A nanobody against a Neisseria phage associated protein, mutation by mutation

The starting design was a 117-residue nanobody that lay across the strands of a phage associated protein from Neisseria, with its framework against a neighboring loop. All structures and outcomes here are predictions, with no measured affinities behind them.

Target sequence: MIDKQTFLQAFIVHLQVNQIPFKEKSDHIHLSQSNQRFFLEMIAYENGTFETLITDLGNGSFAKREQGEWVDANDLKARLLSYQDILNKAR

Starting nanobody: EVQLVESGGGLVQPGRSLTLSCAASGFILSEFMTGWYRQAPGKQRELVAAINEDSTIYADSVKGRFTISRDNAKNSIYLQMNSLRPEDTALYYCAAFTARLRDRSYWGQGTQVTVSS

Predicted complex (target, then binder):
Amino acid sequence: MIDKQTFLQAFIVHLQVNQIPFKEKSDHIHLSQSNQRFFLEMIAYENGTFETLITDLGNGSFAKREQGEWVDANDLKARLLSYQDILNKAR
Amino acid sequence: EVQLVESGGGLVQPGRSLTLSCAASGFILSEFMTGWYRQAPGKQRELVAAINEDSTIYADSVKGRFTISRDNAKNSIYLQMNSLRPEDTALYYCAAFTARLRDRSYWGQGTQVTVSS
Repeated sequence: MIDKQTFLQAFIVHLQVNQIPFKEKSDHIHLSQSNQRFFLEMIAYENGTFETLITDLGNGSFAKREQGEWVDANDLKARLLSYQDILNKAR
Repeated sequence: EVQLVESGGGLVQPGRSLTLSCAASGFILSEFMTGWYRQAPGKQRELVAAINEDSTIYADSVKGRFTISRDNAKNSIYLQMNSLRPEDTALYYCAAFTARLRDRSYWGQGTQVTVSS
């Protein structure tokens, strides 16, 4: 519990430094990013799980759906980076 | 149970206006990317307009003619369609996208808009 909250707070600092909008809720954080084609949502829960959805807004289908467990802040950062790469490649 | 219900479709003459409504139940619409899609017979479904807390997105073919809006108190989105053309004839769907719920996308049944002279 304490370790997960510490890691989640470190991830929040990463989001703040990189100017990535997010919302902090009672048991998770929810971040989103969009461009004209893709809508990314990533949710990291205090219980150590996560959910990710990347929607192709042009047709309403999903470019990525992923869920699982995260172990630390670096894991969350690496996952976010891979998702952002998808958004950037779909120019 | 999550539901999206469209209304407001109909038969109209070219140049006229129509307002579509989409009421949501089972979730708070303003927390998700939501919007309007349309599909004409024999064509692929395409984005018309989408809205979230920060931005709106319009297909090029409807810019300046259509306006998406949201009423949080009614948990609803709307599509104001002005200067309608025969090419706007389609089945119009309301959709919402979220990673927060098991199903990831939610779609209404659609409301038919027919623009005919």

Numbering runs sequentially along each chain rather than by an antibody scheme, and residues belong to the nanobody unless marked as the target's. Framework residues Y37, R45, L47 and W107 held the target's L57 to G60 stretch through packing and hydrogen bonds to its backbone. M33 in CDR1 rested on target F39 and L57, E53 in CDR2 paired with target K23, and CDR3 spread over the strands. Each variant was made from the template, the best design so far.

The E53K/S105R variant ranked far worse than the start. E53 had formed a salt bridge with target K23, and S105 had sat against target F62. Lysine facing lysine is a plausible cause, but the variant had no reliable pose, and the larger side chain at 105 may share the blame.

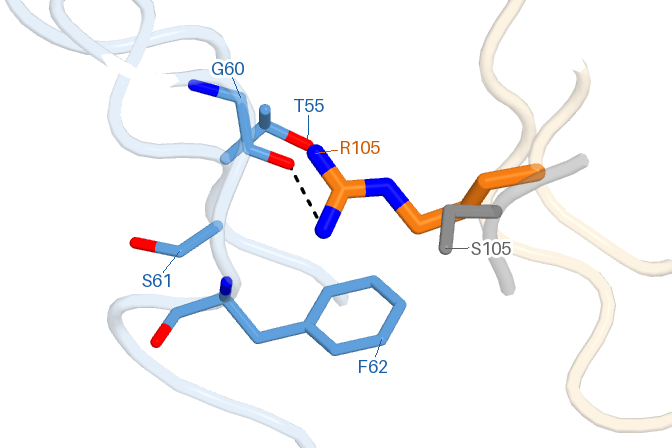
S105R near target G60 and F62, with the old side chain in gray, the new one in orange and target residues in blue. Throughout, dashed lines are the polar contacts of just the one model drawn; the text goes by what most predictions agree on, which may be fewer bonds.

F97L/R100W underperformed in silico. In CDR3, F97 had covered target T55 and G60, while R100 had hydrogen-bonded to target H30 and leaned on target I43. The new complex could not be modelled with confidence, leaving it unclear which loss mattered.

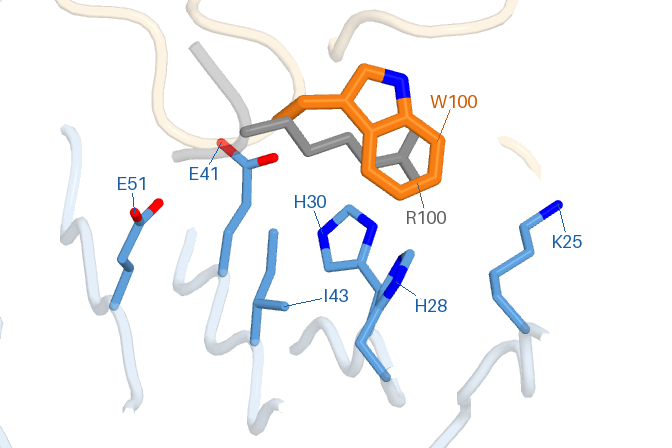
R100W beside target H28, H30 and I43.

N52L/R100L was predicted to weaken binding. N52 in CDR2 had only grazed target S34 and F39. Leucine at 100 cannot supply arginine's hydrogen bond to target H30, which may have contributed, although no dependable pose emerged to check this.

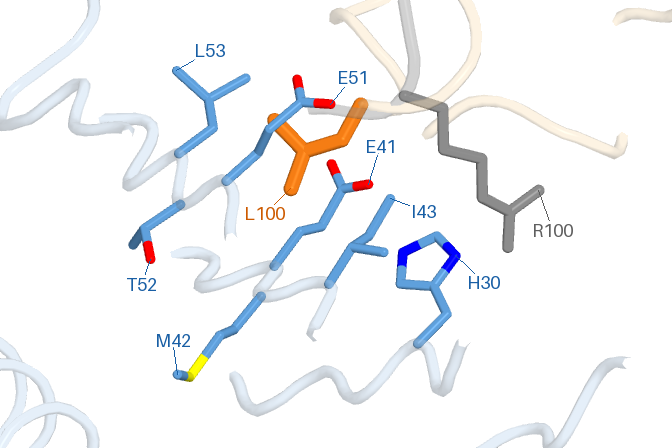
R100L with target H30, E41 and I43.

E53D/R100Y ranked better and became the template. The shorter D53 kept the salt bridge to target K23. Y100 lay against target H28, H30 and I43, and its hydrogen bond went to H28 instead of H30. Elsewhere, D54 met target P21, S55 hydrogen-bonded to target S34, and A99 reached target I43. A ring with a polar tip seems well suited to a patch of histidines and isoleucine, but the gain belongs to both mutations together.

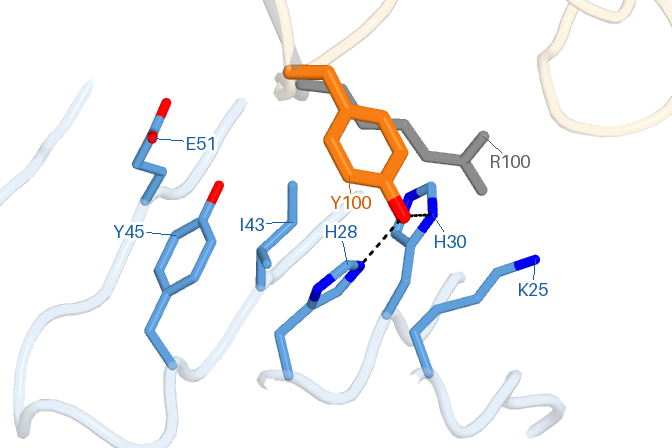
R100Y among target H28, H30 and I43.

On this template, N52F was expected to hurt badly. The asparagine had made little contact with target S34 and F39, and phenylalanine left the nanobody without a convincing placement. There may be no room for a ring here, or N52 may support the shape of CDR2; the contacts do not say.

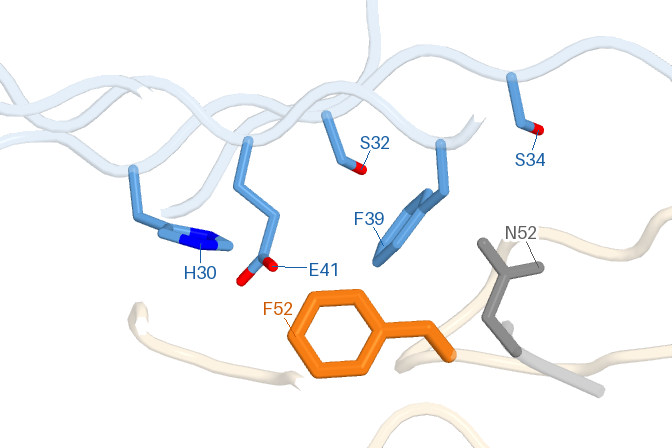
N52F near target S32, S34 and F39.

M33F/R104E ranked far worse. M33 had nestled against target F39 and L57. R104, though close to the like charge of target R65, had formed a salt bridge with target E51 and touched target L53 and F62. With no trustworthy pose, repulsion between E104 and target E51 is only a possibility, as is crowding by the rigid F33.

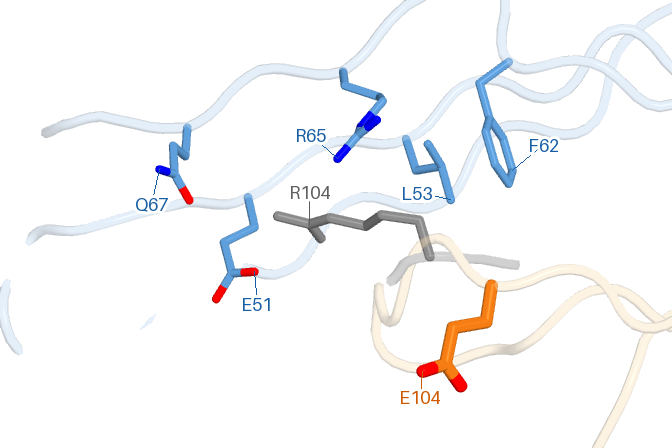
R104E with target E51, F62 and R65.

Y100Q underperformed the template in silico. Glutamine still touched target H30 and I43 and hydrogen-bonded to H30, but tyrosine's contacts with target H28 disappeared, and M33 lost target L57. A flexible polar side chain apparently replaced only part of what tyrosine offered.

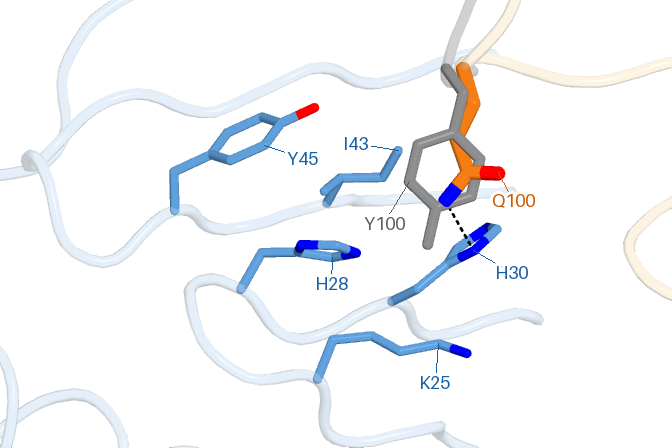
Y100Q beside target H28, H30 and I43.

Y100F was predicted to weaken binding sharply. This mutation removed only the hydroxyl, the group suited to the hydrogen bond with target H28, yet the pose became uncertain. That suggests a ring alone is not enough here.

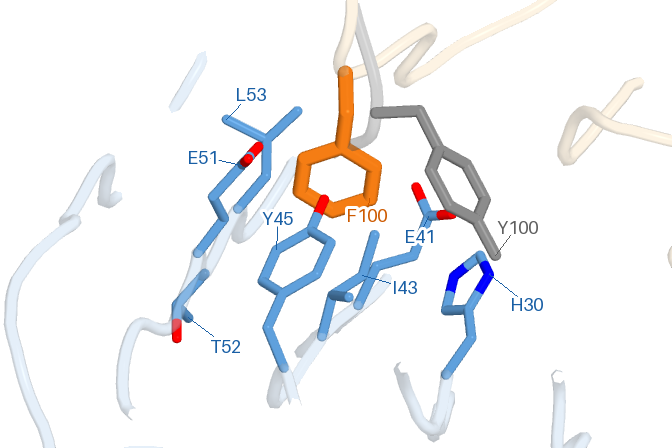
Y100F near target H30, I43 and Y45.

With Y100S, the design ranked far worse and had no reliable pose. Serine has a hydroxyl but is probably too short to reach target H28 or cover target H30 and I43. Together, the single mutations at 100 point to a need for both reach and a polar end.

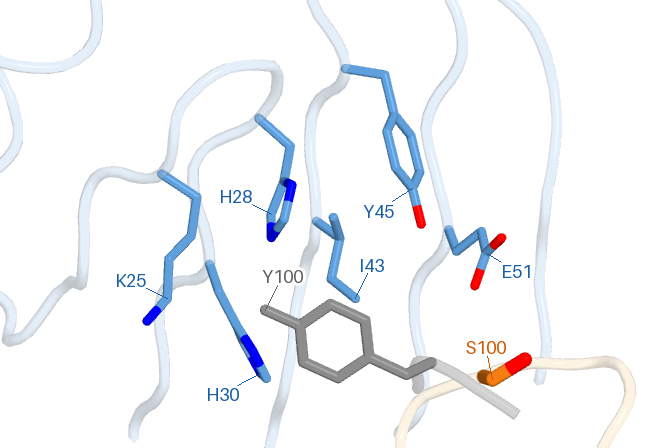
Y100S with target H28, H30 and I43.

D103F outperformed the template in silico and was carried forward. The CDR3 aspartate had merely brushed target F62, whereas phenylalanine settled among target E51, T52, L53, F62 and R65. R104 gave up its salt bridge to target E51 and its packing against target L53 and F62. The ring seems the better occupant of this patch, where hydrophobic residues adjoin the carbon stems of charged ones.

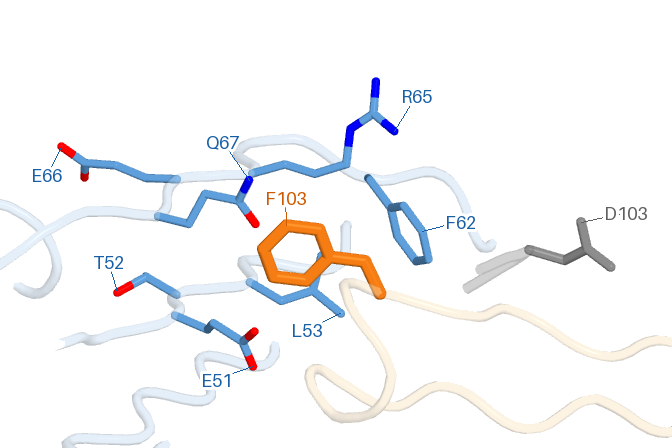
D103F among target E51, L53, F62 and R65, with the old binder laid onto the new pose.

A99S/F103T was expected to hurt considerably. A99 had fitted against target E41, I43 and L53, with a backbone hydrogen bond to E41. Serine adds polarity there, and threonine offers far less surface than F103 had spread over target L53 and F62. Either could matter, and the modelled pose was too doubtful to tell.

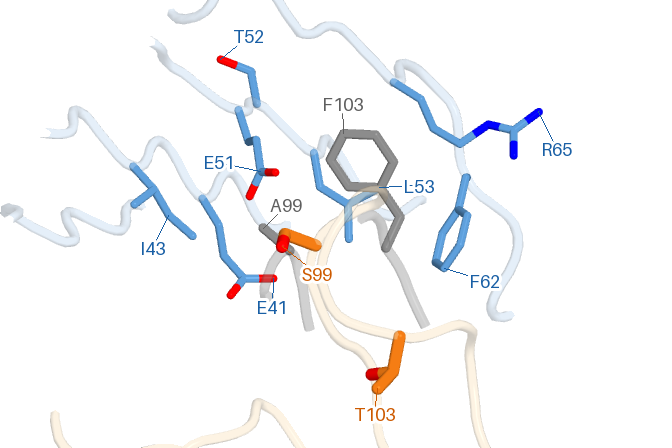
A99S/F103T near target E41, I43, L53 and F62, with the variant laid onto the earlier design's pose.

A99G/F103E ranked far worse. G99 kept the backbone hydrogen bond to target E41 but lost alanine's packing, and E103 found no stable partner. L101 made new contacts with target E51 and R65, while M33 left target L57 and S105 left target F62. The loss of nonpolar surface is a likely explanation, though it cannot be assigned to one position.

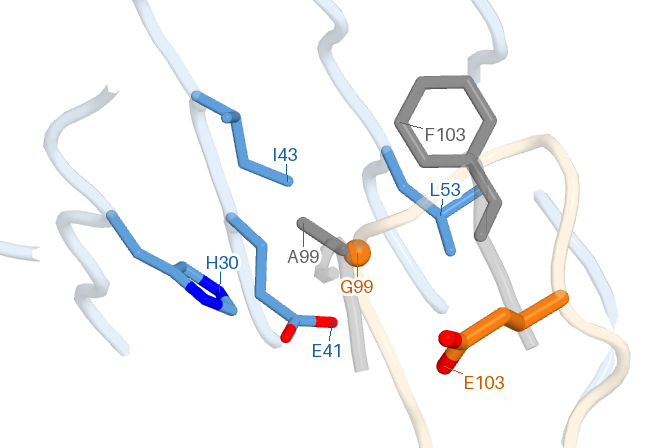
A99G/F103E with target E41, I43 and L53, with the old binder laid onto the new pose.

R102N was predicted to strengthen binding and became the new template. Arginine at this CDR3 position had only skimmed target E51 and Q67. Asparagine hydrogen-bonded to target Q67, and F103 extended its packing to the same residue. The compact amide appears to match that glutamine better than a long charged side chain did.

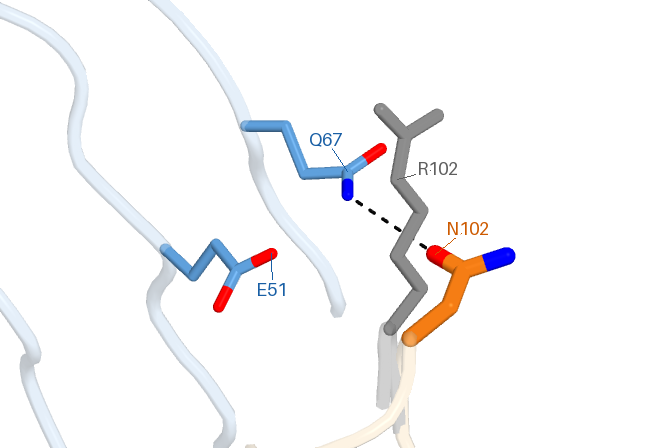
R102N beside target E51 and Q67.

M33T/F103D underperformed by a wide margin in silico. T33 kept target F39 and hydrogen-bonded to target H30 and E41, but D103 held none of the ring's contacts. The nanobody shifted, bringing D54 into a salt bridge with target K23 and I57 onto target F39 and L57, while Y37 lost much of its hold on the target's L57 to G60 stretch. The new polar contacts apparently could not make up for these losses.

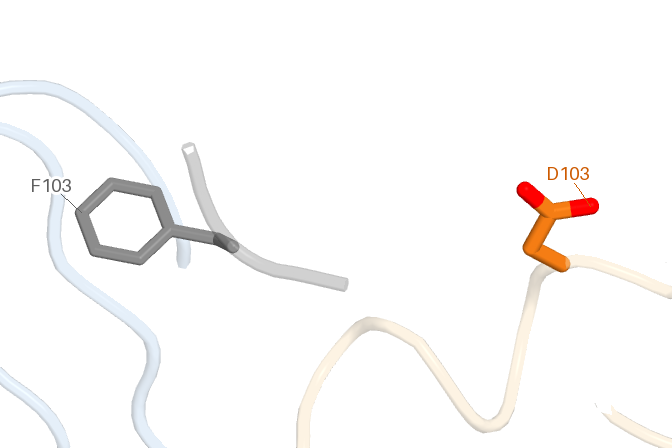
F103D, with the old binder laid onto the new pose and no target residue close enough to draw.

F103P ranked far worse. Proline made no lasting contact, and N102 lost its hydrogen bond to target Q67. R104 returned to target E51, L53 and F62 without rescuing the design. This supports the value of the ring, although proline may also have distorted CDR3.

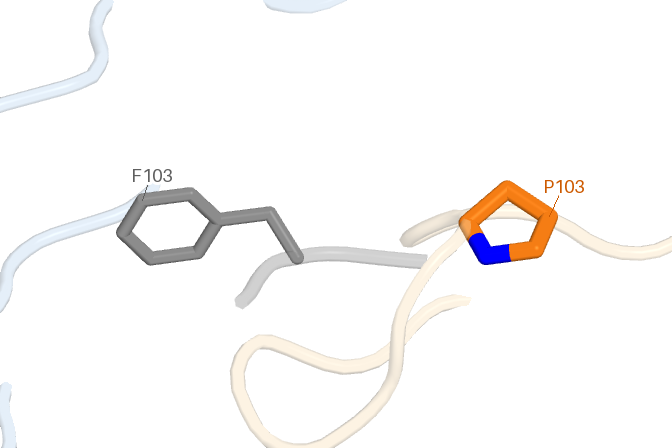
F103P, with the old binder laid onto the new pose and no target residue near enough to show.

D54E ranked about the same, so the template kept its aspartate. Either acid in this CDR2 position rested on target P21, suggesting some tolerance for length. The hydrogen bond from N102 to target Q67 disappeared, so that bond may not fully explain the earlier gain from R102N.

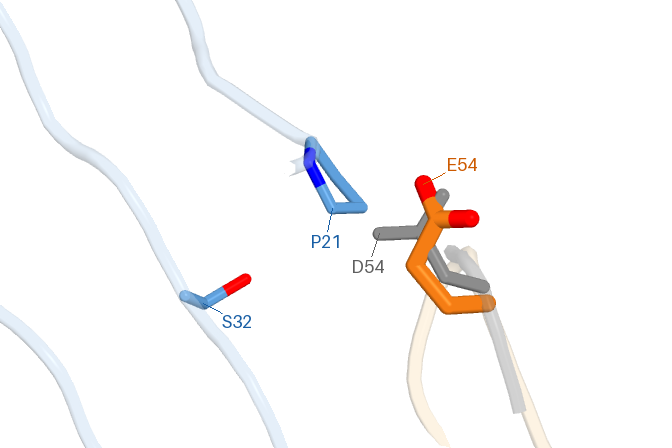
D54E near target P21 and S32.

A99G/F103E, now made on the template carrying N102, was predicted to weaken binding greatly. This time no credible pose emerged. The pair again removed the methyl group facing target I43 and L53 and the ring beside target F62, and N102 evidently did not compensate.

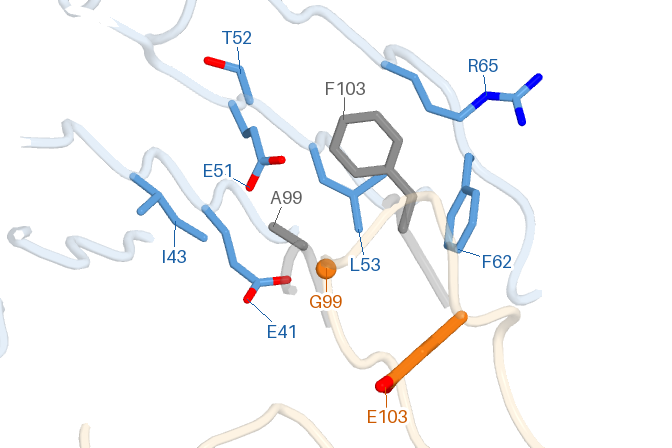
A99G/F103E near target I43, E51, L53 and F62, with the variant laid onto the earlier design's pose.

The best design overall carried E53D/R100Y/R102N/D103F. It ranked far better than the start, and its interface was predicted with confidence.

Final nanobody: EVQLVESGGGLVQPGRSLTLSCAASGFILSEFMTGWYRQAPGKQRELVAAINDDSTIYADSVKGRFTISRDNAKNSIYLQMNSLRPEDTALYYCAAFTAYLNFRSYWGQGTQVTVSS

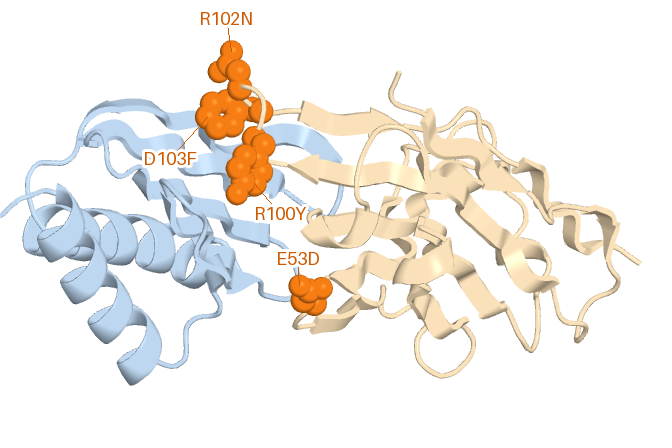
The final complex, with the target in pale blue, the binder in pale orange and side chains that differ from the start as orange spheres.

Against this target, the predictions favor a CDR3 anchored by aromatic residues with different jobs. Position 100 did best with tyrosine, whose ring and hydroxyl suit target H28, H30 and I43. Position 103 did best with phenylalanine, on the patch around target L53 and F62. Between them, a small amide at 102 was preferred to arginine near target Q67.

The favored design also kept an acid at 53 facing target K23, methionine at 33, phenylalanine at 97 and alanine at 99, though these positions were only changed in pairs. Framework residues Y37, R45, L47 and W107 held the target's L57 to G60 stretch and were never varied. The predictions argue against a bulky ring at 52, losing either the ring or the hydroxyl at 100, and replacing F103 with proline. With less certainty, since the evidence comes from paired mutations, they also disfavor small polar or acidic residues at 103 and charge reversals at 53 and 104.